# Side-chain swaps in an antibody against FliW

The target is flagellar assembly factor FliW from *Carboxydothermus hydrogenoformans*.

Target sequence: MFILRLFSPAFGEIEADESQIFSFPEGLPGFSHLKKFLLIRHRDNSPFFFLIAIDEPEIYFILIEPSRLLADYHVELSCEQQGLLHLSEETPVLSLNIVRIPPEAKEMIINLKAPVVFNLQEKIARQIILDADYPVRYPIPLSKVKEKADAGTK

Starting Fv, numbered sequentially along each chain: VH: QVQLVQPGAEVKKPGTSVKLSCKASGGTFSDYAIHWVRQAPGQGLEWIGNIIPNYGTANYAQKFQGRATLTVDKSTSTAYMELSSLRSEDTAVYYCAREDMIWGTKQKWGMDVWGQGTLLTVSS VL: DIVMTQSPDSLAMSLGERVTLNCKASQSVDRYLSWYQQKPGQSPKLLIYDASYRATGVPDRFSGSGSATDFTLTISSVQAEDVADYHCQQYAKYPWTFGQGTKLEIK

Backbone model:
């Protein structure tokens, strides 16, 4: 069990264990050179996560778990995509979507076309481009997200 | 420093097609959306559509759906817009513009790099 | 389609005056609005994104404000090089749409 210590300008000093580290063989758009990221849930029961580059911790992404907010959103991976992620039927998987939240915005924009899929067993992840005709830019009111998060946590 | 290079002018007859090019100089399109915007003489700006090479998606304004086709040749870093069934009202300057598709920290949206435009003249 | 309406269509200002340009959306675009400057014979140049953030290299005299449907571009002290057409553009929903433009002149 290893504890990683990391300083991020946005998050300050972070302590995390090795189980929160994911390898990104192809990085992420704009950051193909960044191969390792730390995945942190924002708070207990929050739908938000942060994905922080270990080698350049000033670089991070905001992710959301879309499950309860978008009932009709389904992540279906092709056989090739499953192979790239080393997935079998028993493999635990987490699927999160990158969001953009400009300062003072009342809506966030979710990239529904390209979720980030995590193999929780082997600790690898990739951004996957879905075959389904989902929008790259899907707006959702932040008040809707906050209302559901608050209700879930009380 | 990325620049978008476009031919200066094209002349076509009504009823024909044109394929306009937009070449990235000093970079590639891999992390960007490429937009096409036109401006008729003395008029405002009109968005035609975009293509996002990494996602393999293209979006079109309804007015151009079925007439415009956006493609990218990744090997030459060149974007193309083909417009068919040309009419005199298609006479305009056609710009390509780059949008940064970086979703992480310091996200900046907007078409931040523009080509100089190609003047398309459609006349009998 | 979201219609963007700019006002005024044109204006003439003296050097050093404060200029306010307006842009109204037919429905909410939240903060997803840009302003472009287009000098005569040139391609557009991004001035403002996300309603209020200056693009790289844009002078401090340019500022944007507003949200939802009503937006303004302000030039605090107009300079001779600010002679241009100014376009607002929404990117909240496809198709992206521009206002008809406002022409700024110096008298």

All structures here are modelled, and the binding effects estimated from them have not been tested by experiment.

## Light A92->F

Light A92, in CDR-L3, has no persistent contact with FliW. With phenylalanine, predicted affinity decreases sharply against the reference, the best design so far, which remains the starting Fv. The variant has no reliable binding pose, so contacts cannot explain the loss.

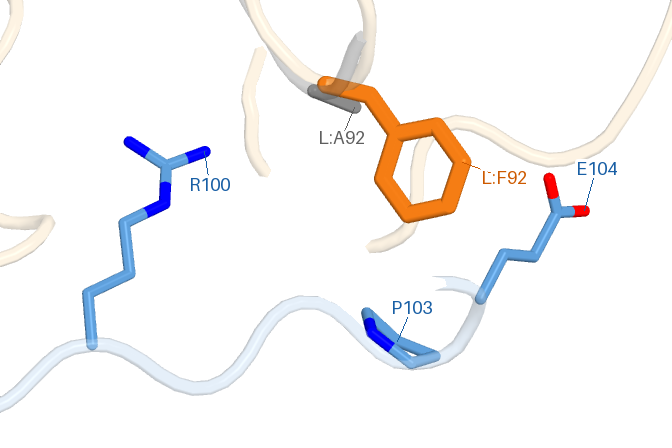
Light A92->F with the binders superimposed, showing the old side chain in gray, the new in orange and target R100, P103 and E104 in blue. In every panel, a dashed line is a polar contact in that particular model; the discussion ignores those that don't recur across predictions.

## Light A92->T

The same non-contacting alanine becomes threonine. Predicted affinity is essentially unchanged, and the reference stands. Small contacts appear elsewhere, but threonine itself does not engage FliW, perhaps because it is too short.

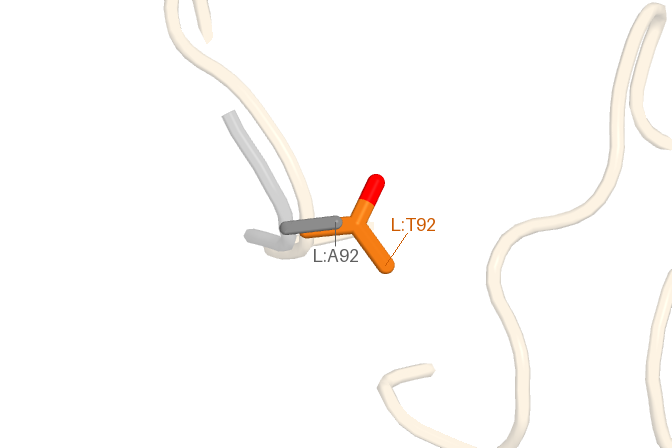
Light A92->T, with no target residue near enough to draw.

## Light R31->H

Light R31, in CDR-L1, lies against target E104 and A105 and forms a salt bridge with E104. Histidine leaves the modelled interface about as good as before and is not adopted. It touches both residues and hydrogen-bonds to the backbone of target E104, which may offset the lost salt bridge.

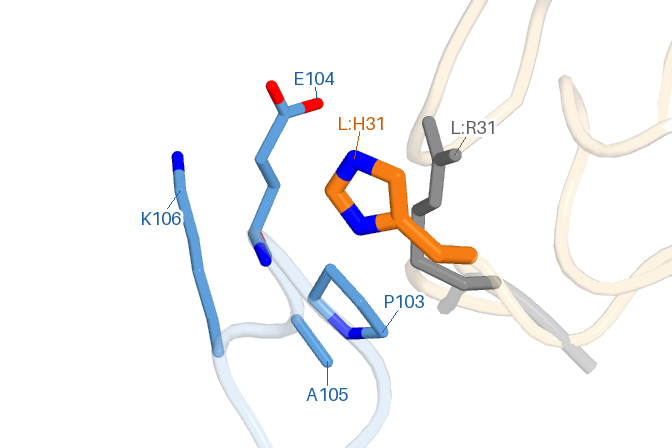
Light R31->H beside target P103, E104, A105 and K106.

## Light A92->Y

Tyrosine now replaces light A92, which has no steady partner. The modelled interface improves, making this variant the reference. Tyrosine rests against target E107 and P139 and hydrogen-bonds to E107. The position seems to reward reach combined with a polar tip: phenylalanine offers the ring without the hydroxyl, and threonine a hydroxyl without the length.

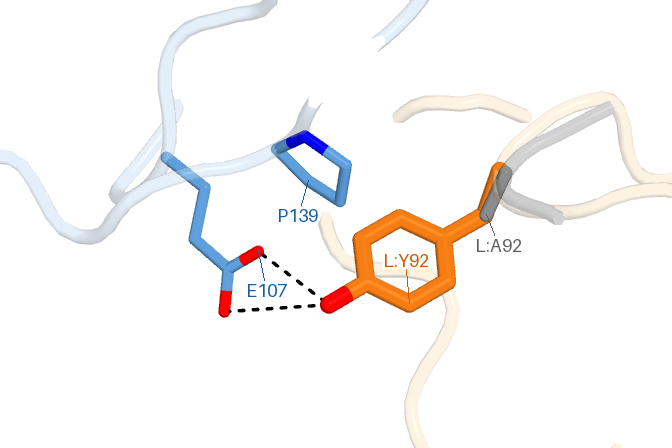
Light A92->Y with target E107 and P139.

## Heavy Y55->H

Heavy Y55, in CDR-H2, hydrogen-bonds to target N111 and contacts target K113, A114, I129 and V136. Predicted affinity decreases steeply with histidine, so tyrosine stays. No dependable pose emerges. A shorter, more polar ring probably cannot both cover this largely nonpolar patch and reach the asparagine.

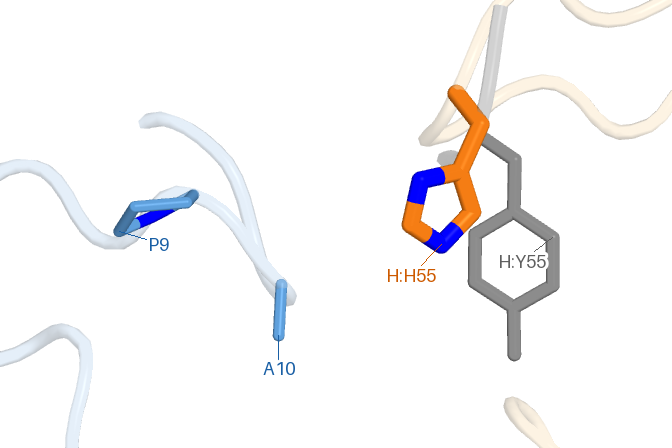
Heavy Y55->H with the binders superimposed, near target P9 and A10.

## Heavy M101->K

Lysine replaces heavy M101, a CDR-H3 residue that only grazes target V136. The modelled interface deteriorates severely, and the swap is dropped. The antibody cannot be placed with confidence, a result that so slight a contact does not explain. A positive charge may be costly to bury here.

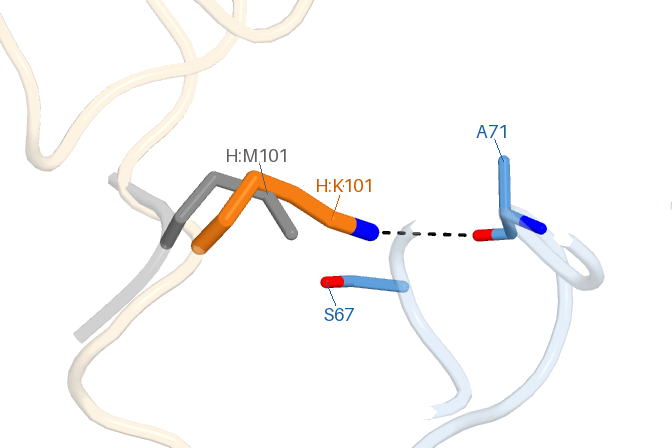
Heavy M101->K with the binders superimposed, near target S67 and A71.

## Heavy E99->M

Heavy E99, in CDR-H3, forms a salt bridge with target R137. Methionine brings a large decrease in predicted affinity, and glutamate is retained. The variant finds no convincing orientation on FliW, suggesting that the charge pair helps anchor the complex.

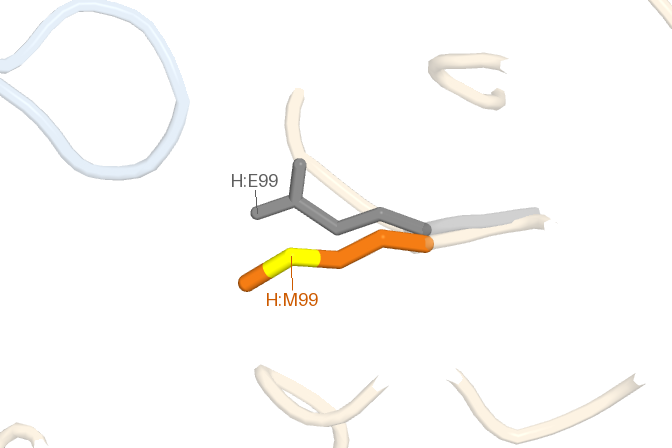
Heavy E99->M with the binders superimposed and no target residue near enough to draw.

## Light R31->Q

Glutamine takes the place of light R31, the partner of target E104 and A105. Predicted affinity decreases greatly, leaving the reference as it is. There is no trustworthy pose to inspect. Since histidine is tolerated, losing the salt bridge is an insufficient explanation; arginine and histidine may simply fit this loop better.

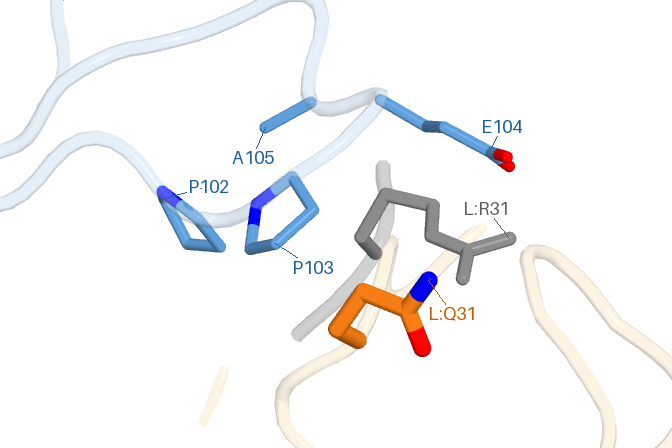
Light R31->Q beside target P102, P103, E104 and A105.

## Heavy N54->M

Heavy N54, in CDR-H2, makes only a glancing contact with target I129. With methionine, predicted affinity increases, and the swap enters the reference. The new side chain meets target P29, whose nonpolar ring plausibly suits a flexible hydrophobic partner. Heavy Q107 also gains hydrogen bonds to target R100 and I101, so the benefit may not be wholly local.

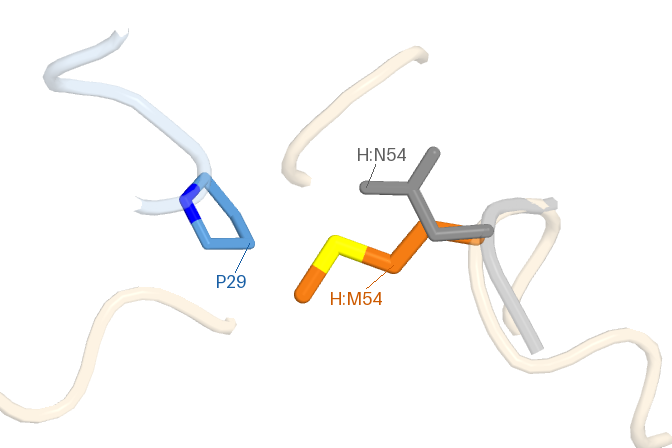
Heavy N54->M with target P29.

## Light D50->Y

Light D50, in CDR-L2, forms a salt bridge with target R100 and touches target P102. The modelled interface deteriorates sharply with tyrosine, so aspartate remains. Tyrosine contacts both residues and hydrogen-bonds to the arginine, but cannot balance its charge. Its bulk may also disturb neighbours, since heavy Q107 loses its hydrogen bonds to FliW.

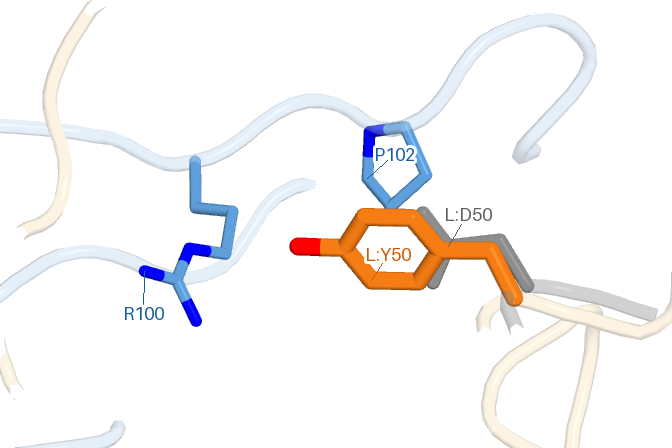
Light D50->Y with target R100 and P102.

## Heavy N50->E

Heavy N50, in CDR-H2, has no lasting target contact. Glutamate increases predicted affinity and is carried forward. It forms a salt bridge with target R137, which also gains packing from heavy M101 and a hydrogen bond from light Y94. An arginine can engage several acceptors, so an acid alongside heavy E99 probably holds it more firmly.

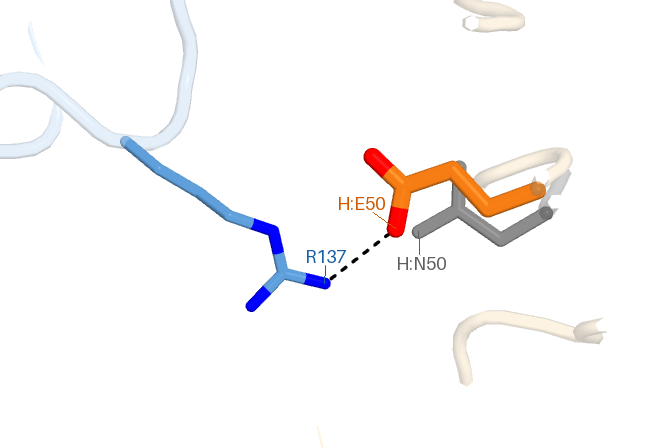
Heavy N50->E with target R137.

## Heavy I102->H and T105->S

Two CDR-H3 residues change together. Heavy I102 contacts target P29, G30 and F31, while heavy T105 leans on target Y60 and hydrogen-bonds to its backbone. The modelled interface improves slightly, and both swaps join the reference.

Histidine touches only target F31. Serine keeps the interactions with target Y60 and adds a hydrogen bond to the backbone of target E58, one that threonine also makes in the starting design. A smaller side chain may settle more easily against this strand, but neither swap can be credited alone.

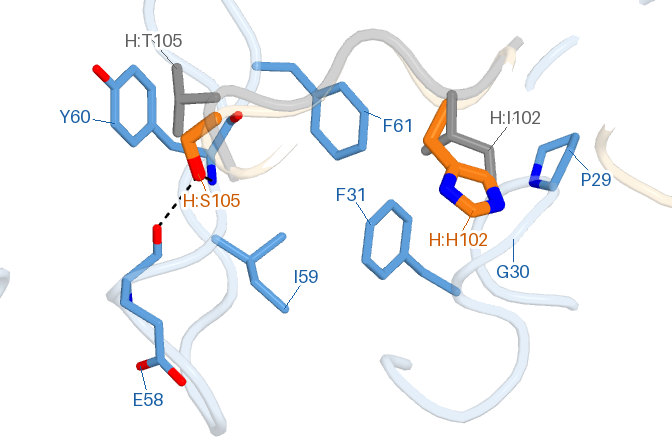
Heavy I102->H and T105->S with target P29 to F31 and E58 to F61.

## Heavy T57->E

Heavy T57, in CDR-H2, sits against target K113 and V136. Predicted affinity holds roughly level with glutamate, and threonine is kept. Glutamate touches target V136 and hydrogen-bonds to its backbone, but loses contact with the lysine. Gain and loss may cancel.

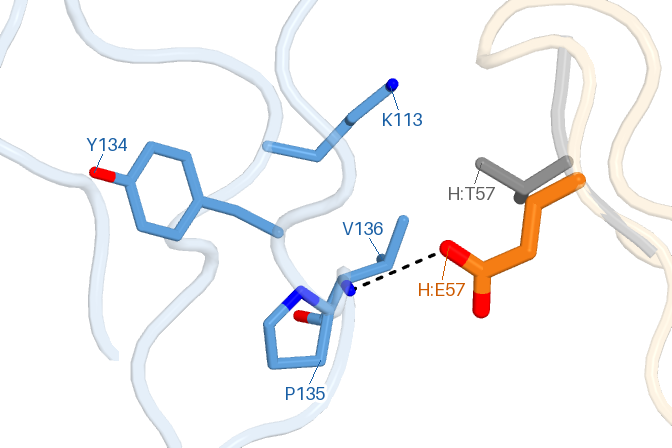
Heavy T57->E among target K113, Y134, P135 and V136.

## Heavy E50->M

Methionine replaces heavy E50, which pairs with target R137. The modelled interface probably deteriorates, and the reference keeps glutamate. Methionine makes no stable target contact, and heavy E99 loses its own salt bridge to that arginine, hinting that the acids position it together.

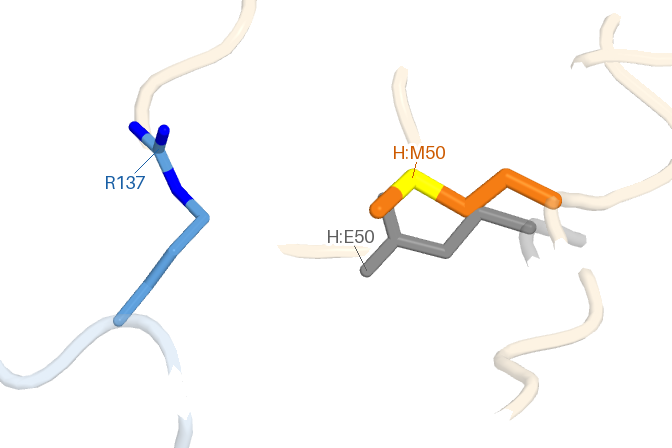
Heavy E50->M with target R137.

## Heavy G104->R

Heavy G104, in CDR-H3, just brushes target Y60 and F61. Arginine makes little difference to predicted affinity and is not retained. It lies against target F31 and F61, but heavy D31 and T57 lose packing contacts, possibly offsetting the gain.

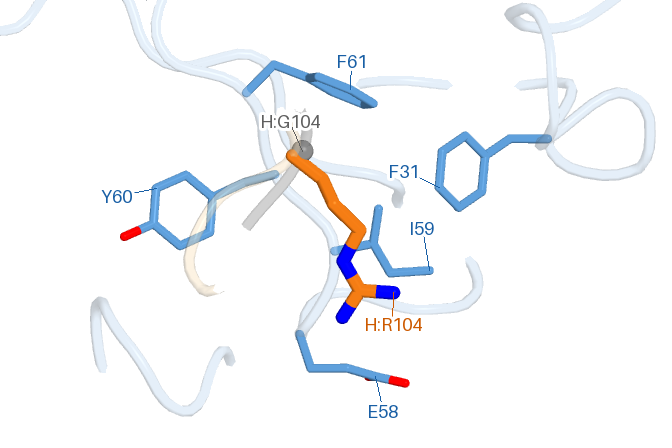
Heavy G104->R with target F31 and E58 to F61.

## The resulting design

The best design combines light A92->Y with heavy N50->E, N54->M, I102->H and T105->S. Its predicted affinity is far higher than that of the starting Fv, and its interface is modelled with confidence.

Final sequence: VH: QVQLVQPGAEVKKPGTSVKLSCKASGGTFSDYAIHWVRQAPGQGLEWIGEIIPMYGTANYAQKFQGRATLTVDKSTSTAYMELSSLRSEDTAVYYCAREDMHWGSKQKWGMDVWGQGTLLTVSS VL: DIVMTQSPDSLAMSLGERVTLNCKASQSVDRYLSWYQQKPGQSPKLLIYDASYRATGVPDRFSGSGSATDFTLTISSVQAEDVADYHCQQYYKYPWTFGQGTKLEIK

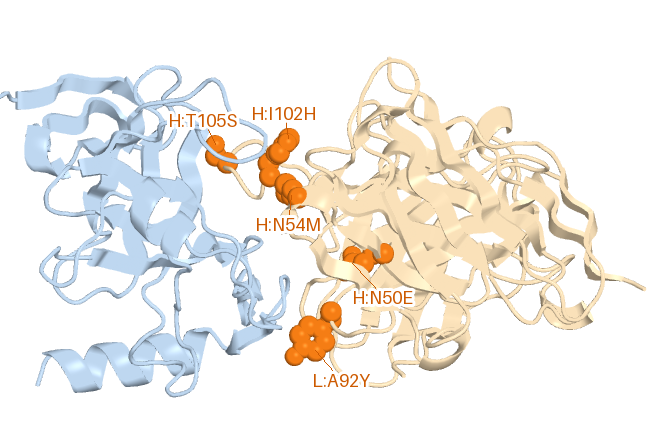
The final complex, with FliW in pale blue, the antibody in pale orange and side chains that differ from the start as orange spheres.

## What FliW wants from a binder

The predictions favor acids facing the target's arginines: heavy E50 and E99 at R137, and light D50 at R100. They also favor tyrosines that both pack and hydrogen-bond, with heavy Y55 at the patch around target N111 and light Y92 at target E107. Methionine at heavy 54 suits target P29, and arginine or histidine at light 31 suits the loop around target E104.

In CDR-H3, heavy W103 covers target I98 to R100 and I109 to N111, although no swap tests its importance. A small hydroxyl-bearing residue at heavy 105 pairs with the target backbone at Y60.

The predictions argue against replacing those acids with uncharged side chains, and against histidine at heavy 55, lysine at heavy 101, glutamine at light 31 and phenylalanine at light 92. New contacts at heavy 57 and 104 come at the expense of others and bring no clear predicted gain.